Interviewer: What is the target?

Designer: A flavodoxin domain-containing protein from Verrucomicrobiota, possibly just one domain of it. The binder is a 74-residue minibinder. Every structure here is a model, and every effect on binding is a prediction drawn from those models.

Interviewer: The target sequence is: MKLTVIYGTETGNCKGVAAKVAKKAEKNGVEIEVLDFADYDVDQLASIDNPLLIIISTWDDGAPPPKCVESFNKLMAREEALTNLHYTVLALGDTEYPLFCECGKQVDAKLSELGATKLLERTDLGSEFMVTYIGWSKRFWKTLAGVFGKTA

The binder starts as: NSSSEEDSDESEEELQEATREIRALHPYLVRTVPIPTAIRRYERILRQFIEDRVSRRLRQVLIDFIEDLKRRQQ

Modelled complex:
């Protein structure tokens, strides 16, 4: 049982959430791989054969985190199918901005467009994310338990 | 269905960490948003916690903060 987490962050918020997911994976006996979107070669998405969690924040004017712009643009330009992927997106944003969680919405839409299978509907967390993540975490791990049970 | 009381999924360590996060949120909201706005945000989180069957211990922390804010309005 393996989970891949890719986080996109500038200030560390998404990395912090990824660390909480990794801690829970260890408690659940799930092998975990945590990758920084800023350094990730998006062509490698085609090689993932386990569940994928993408945690990404949105910056000014709906832009990706500045460190992630190159990887984000490469993903958005991709035309090759990703029918191998089973994924969900956790989006962080600020409800006070009109483009709330826009990067997460765009990543979710793009992966779906490329034929990836959504395991759980995208969840958009506001500035209270360290609290609102708790409910999401219960839903996420329940979903993963079902997925791993099917492979048995 | 009311049989969804205490959920034993969370460890004591996880419950303590989550409680710290909720308690850290309160002074931030009180400082940065109007009281009615803070109440609406907490009520939204509480509804999500109930739907997701988050433990009663964590839900009670939110309830206590909502009640505190409502008293301040009066």
């Amino acid at each position: 049982m393996k989970l891949t987490v890719i986080y996109g962050t500038e200030t560390g918020n998404c990395k912090g959430v990824a660390a909480k997911v990794a801690k829970k994976a260890e408690k659940n006996g799930v092998e975990i791989e945590v990758l920084d979107f800023a350094d990730y070669d998006v062509d490698q998405l085609a090689s993932i054969d386990n569940p994928l969690l993408i945690i990404i924040s949105t910056w000014d004017d709906g832009a990706p985190p500045p460190k992630c712009v190159e990887s984000f643009n490469k993903l958005m330009a991709r035309e090759e199918a990703l029918t191998n992927l089973h994924y969900t997106v956790l989006a962080l944003g600020d409800t006070e901005y009109p483009l709330f969680c826009e990067c997460g919405k765009q990543v979710d839409a793009k992966l779906s467009e490329l034929g990836a299978t959504k395991l759980l509907e995208r969840t958009d967390l506001g500035s209270e994310f360290m609290v609102t993540y708790i409910g999401w975490s219960k839903r996420f791990w329940k979903t993963l338990a079902g997925v791993f049970g099917k492979t048995a | 269905n009311s049989s969804s009381e205490e959920d034993s999924d969370e460890s004591e360590e996880e419950l303590q960490e989550a409680t710290r996060e909720i308690r850290a949120l309160h002074p931030y909201l009180v400082r940065t948003v109007p009281i009615p706005t803070a109440i609406r945000r907490y009520e939204r989180i509480l509804r999500q916690f109930i739907e997701d069957r988050v433990s009663r211990r964590l839900r009670q922390v939110l309830i206590d903060f909502i009640e505190d804010l409502k008293r301040r309005q009066q």

Where do they meet?

Designer: Mostly along target helices. One stretch presents Lys20, Lys23, Lys24 and Lys27. Another offers nonpolar Met130, Val131 and Ile134, with acidic Glu128 at one end and basic Lys138 and Arg139 at the other. The starting design is our first template, the best design so far, against which a mutant is compared.

Interviewer: Take binder Glu21 to Leu with Ile22 to Tyr. They rest on target Met130 and Val131, respectively.

Designer: The calculation strongly disfavors this mutant and finds no reliable binding arrangement. Tyrosine may be too bulky beside Val131, or losing the acid may matter; the pair cannot be separated.

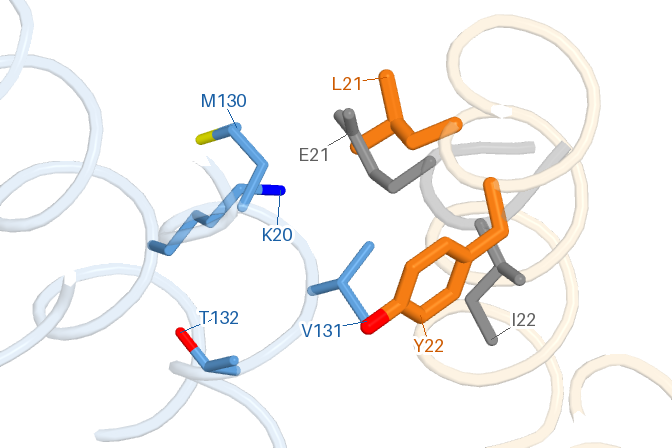
Ile22 to Tyr and Glu21 to Leu, overlaid on the template's pose near target Lys20, Met130 and Val131, with old side chains gray, new ones orange and target residues blue. Only one of the repeated predictions is pictured each time, with dashes for its possible hydrogen bonds; some don't hold up in repeat predictions, and the text doesn't count them.

Interviewer: What about Ala18 to Gln? The alanine lies against target Ile134.

Designer: Predicted affinity is higher, so this becomes the template. Gln18 still meets Ile134, perhaps covering it better with its longer chain. Binder Ile22 now reaches Ile134 too, and Glu21 forms a salt bridge with target Lys20, although Glu13 loses its bridge to target Lys23.

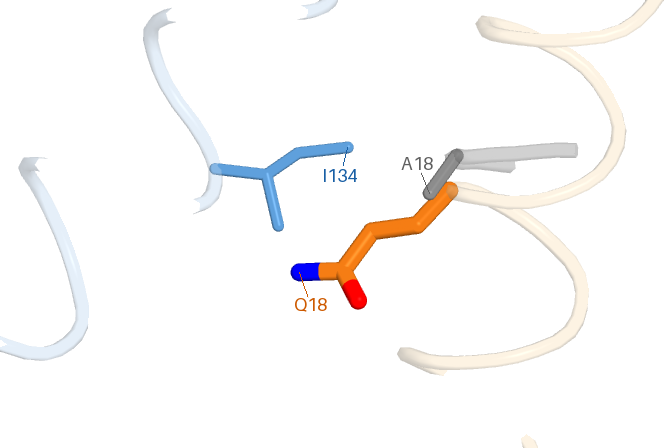
Ala18 to Gln beside target Ile134.

Interviewer: Now Gln18 to Leu, at that Ile134 contact, with Asp52 to Gln. The aspartate sits against target Gly135 and pairs with Arg139.

Designer: That is far inferior by the score, with no dependable placement. A neutral amide cannot form the salt bridge, a plausible cost, but Leu18 could also be responsible.

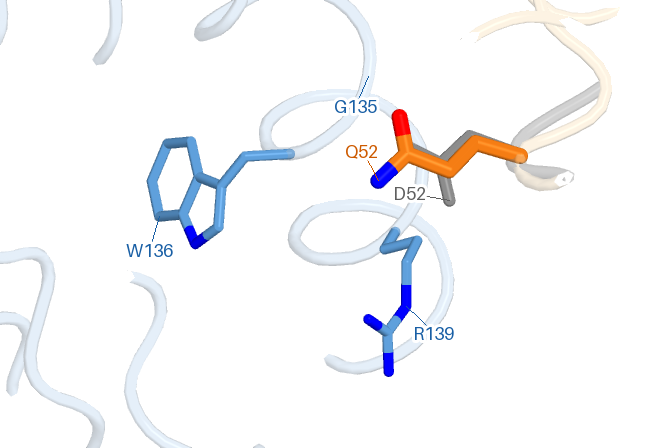
Asp52 to Gln near target Gly135, Trp136 and Arg139.

Interviewer: Glu10 and Glu21 form salt bridges with target Lys138 and Lys20. Suppose each goes to Gln?

Designer: The modelled interaction gets weaker. Gln10 has no lasting contact, and Gln21 only grazes target Lys20 and the nonpolar patch. The amides keep the shape but apparently offer little in exchange for the charge.

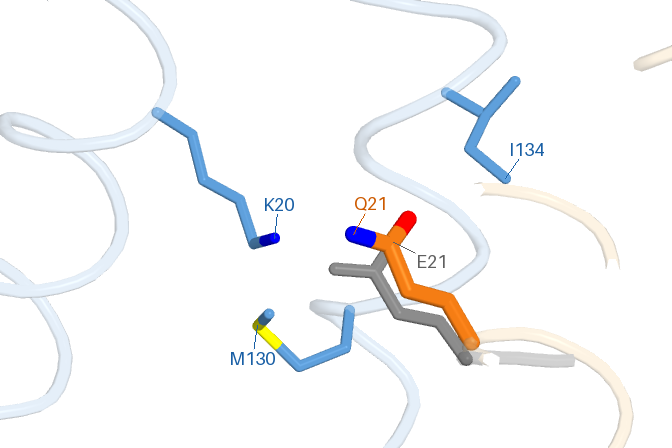
Glu21 to Gln near target Lys20, Met130 and Ile134.

Interviewer: Next is Arg41 to Ile with Val54 to Met. The arginine pairs with target Glu128, while the valine touches Ile134 and Lys138.

Designer: These are predicted to destabilize the complex greatly, and no convincing pose emerges. Stripping Glu128 of its positive partner is a likely cause, though methionine's share is unknown.

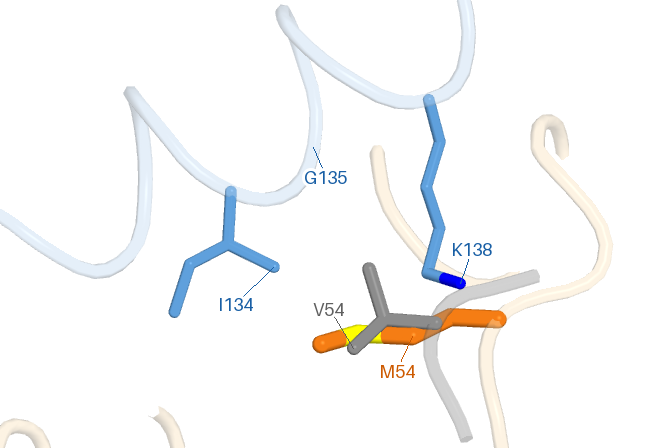
Val54 to Met near target Ile134, Gly135 and Lys138.

Interviewer: And Glu14 to Ser with Glu17 to Leu? Glu14 pairs with target Lys24 and leans on Lys27; Glu17 bridges Lys20 and Lys23.

Designer: Predicted affinity is much lower. Neither replacement keeps a steady contact, and binder Glu10 and Val54 also let go of target Lys138. The lysine row probably needs acids opposite it.

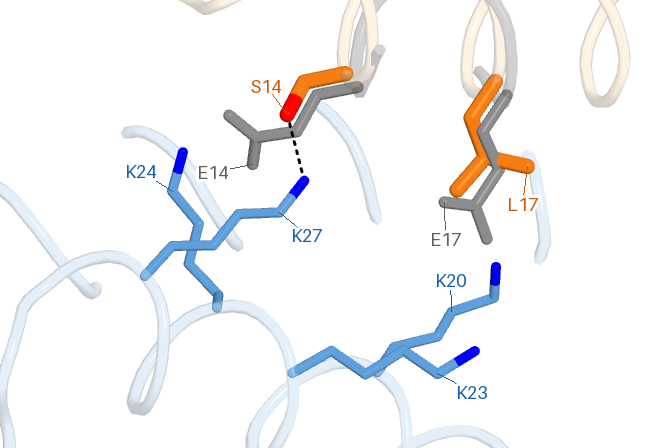
Glu14 to Ser and Glu17 to Leu facing target Lys20, Lys23, Lys24 and Lys27.

Interviewer: How about Glu17 to Gln with Glu21 to Tyr? Both acids pair with target Lys20, and Glu17 also with Lys23.

Designer: This mutant is inferior by the score. Tyr21 hydrogen-bonds to Lys20 and lies against it and target Met130, while Gln17 holds nothing consistently. The new contacts seem not to repay the lost salt bridges.

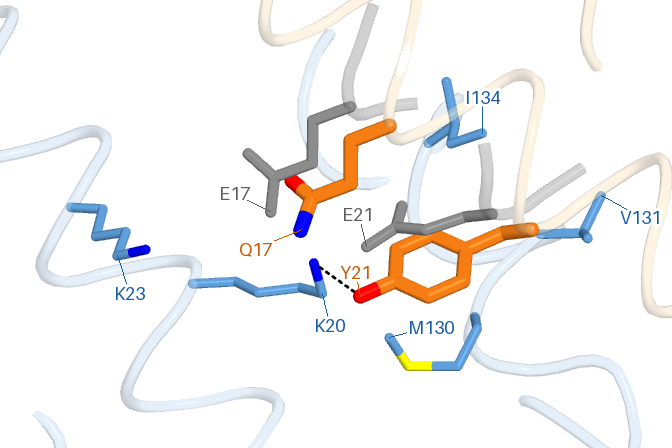
Glu21 to Tyr and Glu17 to Gln near target Lys20, Lys23 and Met130.

Interviewer: Consider Glu10 to Tyr with Val54 to Leu. Glu10 pairs with target Lys138, and Val54 contacts Ile134 and Lys138.

Designer: The calculation favors it, and both edits enter the template. Tyr10 rests on Ile134 and hydrogen-bonds to target Ser137 and the backbone of Ile134 and Lys138. Leu54 extends its contacts to target Gly135. Binder Asp9 and Asp52 gain backbone hydrogen bonds, to target Lys24 and Lys138 respectively. Unlike glutamine, tyrosine may compensate for the lost charge with packing and hydrogen bonds, but leucine could share the credit.

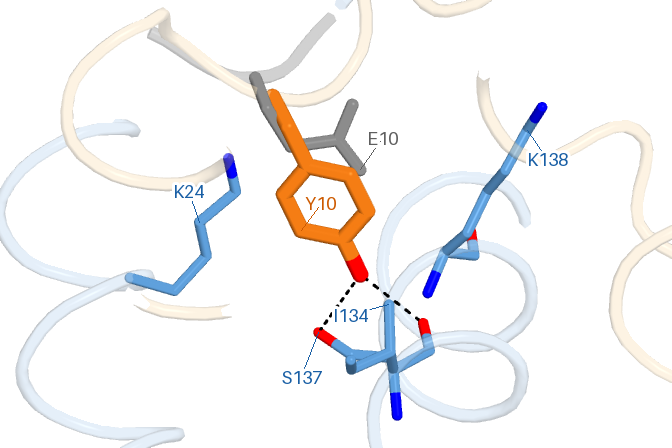
Glu10 to Tyr near target Ile134, Ser137 and Lys138.

Interviewer: What of Tyr28 to Arg with Phe65 to Asn? Neither original residue consistently touches the target.

Designer: The modelled interaction gets much weaker. Arg28 just brushes target Ser127, and Asn65 stays out of contact. Elsewhere, binder Glu21 trades its Lys20 bridge for contact with target Met130, and Tyr10 loses its bond to Ser137. The effect looks indirect, and contacts at the edited positions don't explain it.

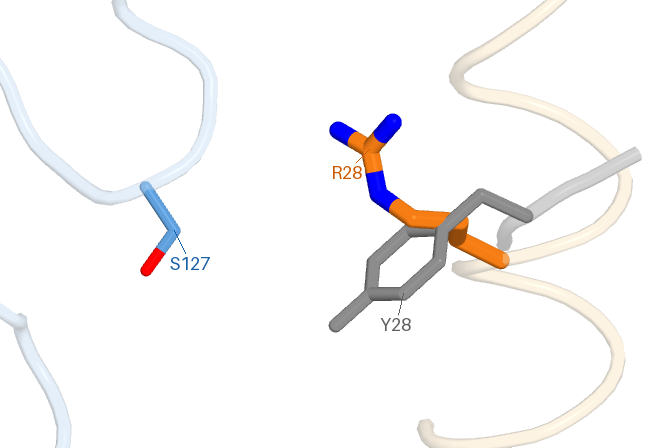
Tyr28 to Arg near target Ser127.

Interviewer: Then Glu21 to Asp alone, at the salt bridge with target Lys20?

Designer: Predicted affinity is essentially unchanged, so the template stays. Aspartate keeps the bridge, suggesting that charge matters more here than length.

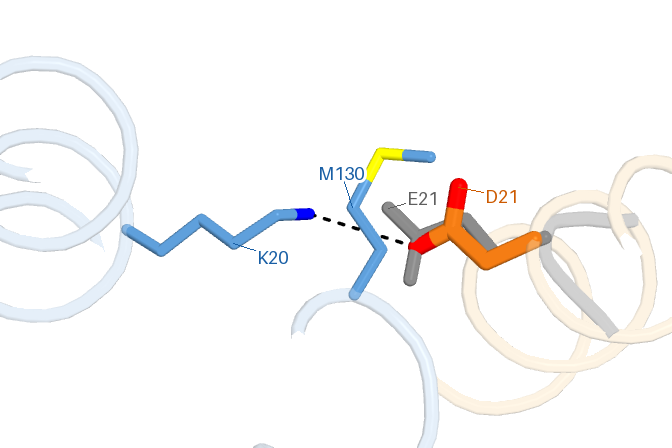
Glu21 to Asp near target Lys20 and Met130.

Interviewer: Suppose Glu21 to Asp, at that bridge, comes with Tyr28 to Arg, where the tyrosine has no regular partner?

Designer: It is about level with the template by the score and isn't kept. Asp21 pairs with target Lys20, Arg28 skims Ser127, and binder Ser11 gains a hydrogen bond to target Lys27. Arg28 therefore seems tolerable in this setting.

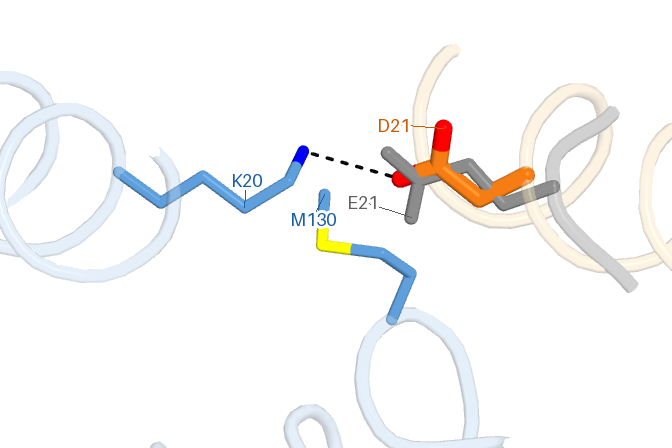
Glu21 to Asp, from the mutant also carrying Arg28, near target Lys20 and Met130.

Interviewer: Ser11 lightly touches target Lys27, and Arg44 lightly touches Glu128. What about Ser11 to Gln with Arg44 to Gln?

Designer: They are predicted to destabilize the complex severely, leaving its arrangement uncertain. Such faint contacts hardly account for that, though positive charge near Glu128 may help without close contact.

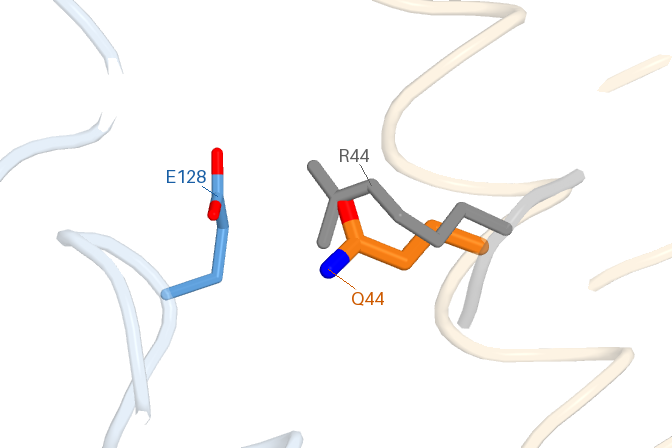
Arg44 to Gln, overlaid on the template's pose, near target Glu128.

Interviewer: Now Asp7 to His with Glu17 to Gly. Asp7 pairs with target Lys138, and Glu17 with Lys20 and Lys23.

Designer: Predicted affinity is far lower, without a trustworthy pose. Both edits remove acids facing lysines, and glycine may also loosen the binder's first helix.

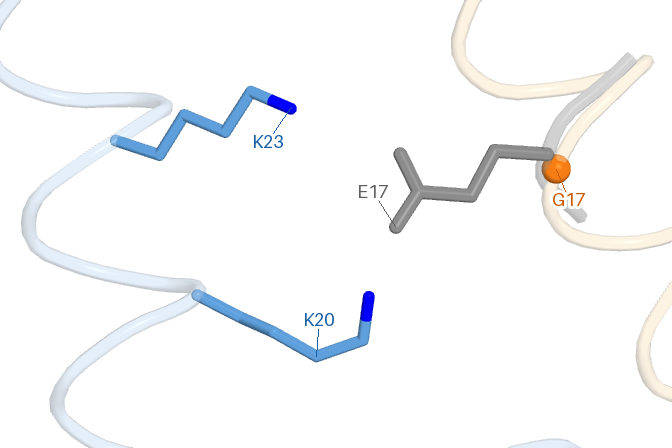
Glu17 to Gly, overlaid on the template's pose, near target Lys20 and Lys23.

Interviewer: And Gln18 to Leu with Asp52 to Phe? Gln18 meets target Ile134. Asp52 lies against Gly135, pairs with Arg139 and makes a backbone hydrogen bond with Lys138.

Designer: The calculation heavily disfavors this and cannot place the binder with confidence. Phenylalanine removes the charge and could crowd Gly135. Still, both mutants at position 52 carry Leu18, so the blame remains unassigned.

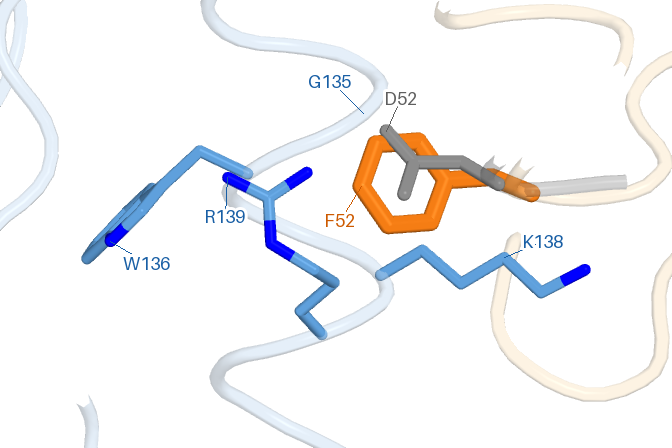
Asp52 to Phe, overlaid on the template's pose, near target Gly135, Lys138 and Arg139.

Interviewer: Take Tyr10 to Val with Phe49 to Tyr. Tyr10 has its packing and hydrogen bonds around target Ile134, Ser137 and Lys138; Phe49 rests on Val131.

Designer: The mutant is much inferior by the score. Val10 keeps only the Ile134 contact. Tyr49 meets Ile134 and hydrogen-bonds to the Val131 backbone. Binder Gln18 gains hydrogen bonds and Glu13 a salt bridge, but Asp9, Glu14 and Glu21 each lose a bridge to a target lysine. Losing Tyr10's hydrogen bonds probably hurts, and the added hydroxyl at 49 may shift the fit.

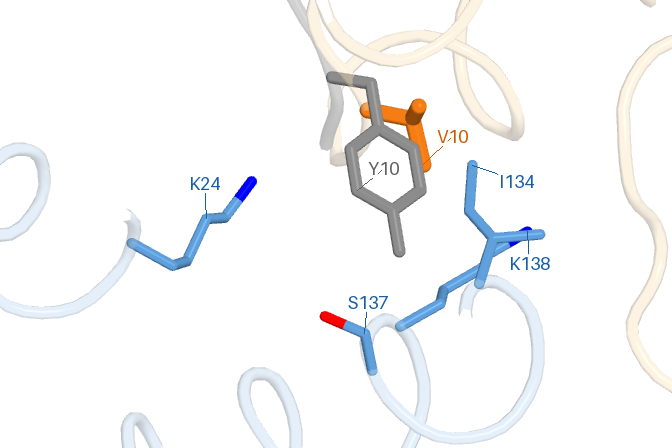
Tyr10 to Val near target Ile134, Ser137 and Lys138.

Interviewer: What does His26 to Asn do? The histidine has no stable target contact.

Designer: The modelled interaction gets weaker. Asn26 has no stable contact either, so the interface offers no explanation; the binder's own fold may be affected.

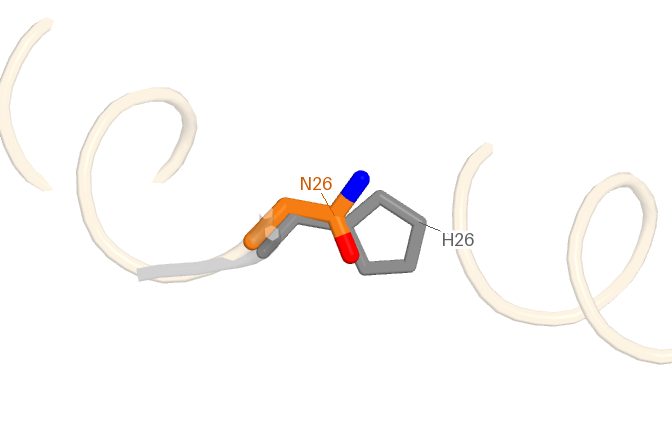
His26 to Asn, with no target residue near enough to draw.

Interviewer: How about Leu29 to Glu with Arg44 to Phe? Both original residues just graze target Glu128.

Designer: Predicted affinity is sharply lower, and no clear pose is found. Adding an acid and removing a base beside Glu128 plausibly creates repulsion, though neither edit is seen alone.

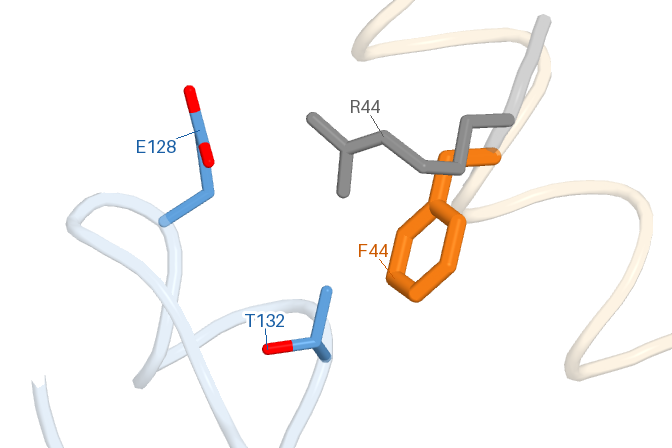
Arg44 to Phe, overlaid on the template's pose, near target Glu128 and Thr132.

Interviewer: And Glu21 to Asp with Phe65 to Asn? Glu21 pairs with target Lys20, while Phe65, in the third helix, has no steady partner on the target.

Designer: This is predicted to stabilize the complex and becomes the template. Asp21 keeps the bridge, and Asn65 remains out of contact. Since Asp21 alone changes little, Asn65 appears to make the difference here, although the contacts don't show how. Its poor showing alongside Arg28 suggests that its effect depends on context.

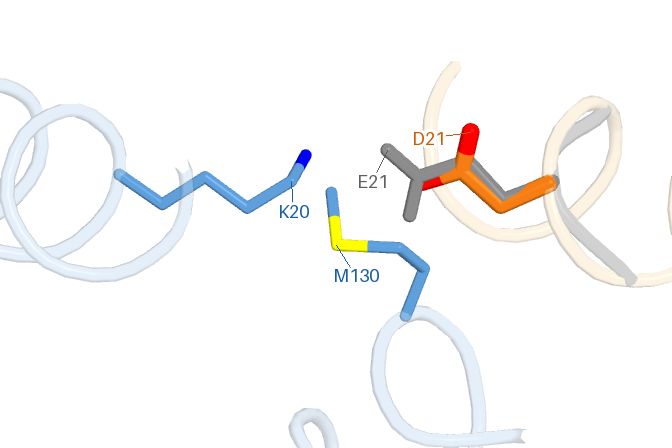
Glu21 to Asp, from the mutant also carrying Asn65, near target Lys20 and Met130.

Interviewer: Which design comes out best overall?

Designer: That last one, far superior to the start by the score and with a confidently predicted interface. It carries Glu10 to Tyr, Ala18 to Gln, Glu21 to Asp, Val54 to Leu and Phe65 to Asn.

Its sequence is: NSSSEEDSDYSEEELQEQTRDIRALHPYLVRTVPIPTAIRRYERILRQFIEDRLSRRLRQVLIDNIEDLKRRQQ

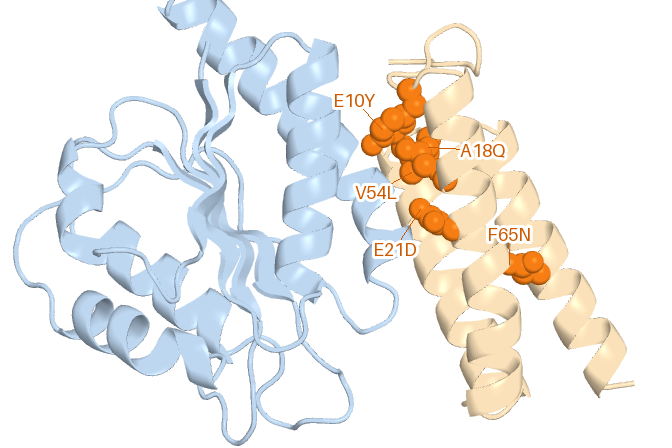
The whole final complex, with the target pale blue, the binder pale orange and side chains differing from the start as orange spheres.

Interviewer: So what does this target want from a binder?

Designer: The predictions favor a nonpolar center flanked by matching charges. Binder Ile22, Leu25, Ile45, Phe49 and Leu54 cover the surface around target Val131 and Ile134, with Gln18 preferred to alanine beside Ile134. At position 10, they favor a side chain that both packs and hydrogen-bonds, as tyrosine does.

Acids at binder positions 13, 14, 17 and 21 face the lysine row, with either Asp or Glu serving at 21. Binder Asp9 and Asp52 pair with target Lys138 and Arg139, while Arg41 and Arg44 answer target Glu128.

The predictions argue against neutralizing the acids at 14, 17, 21 or 52, removing positive charge or adding negative charge near Glu128, and adding bulk at 22, though that evidence comes from paired edits. They also caution against treating positions outside the interface, such as 26 and 65, as free to change.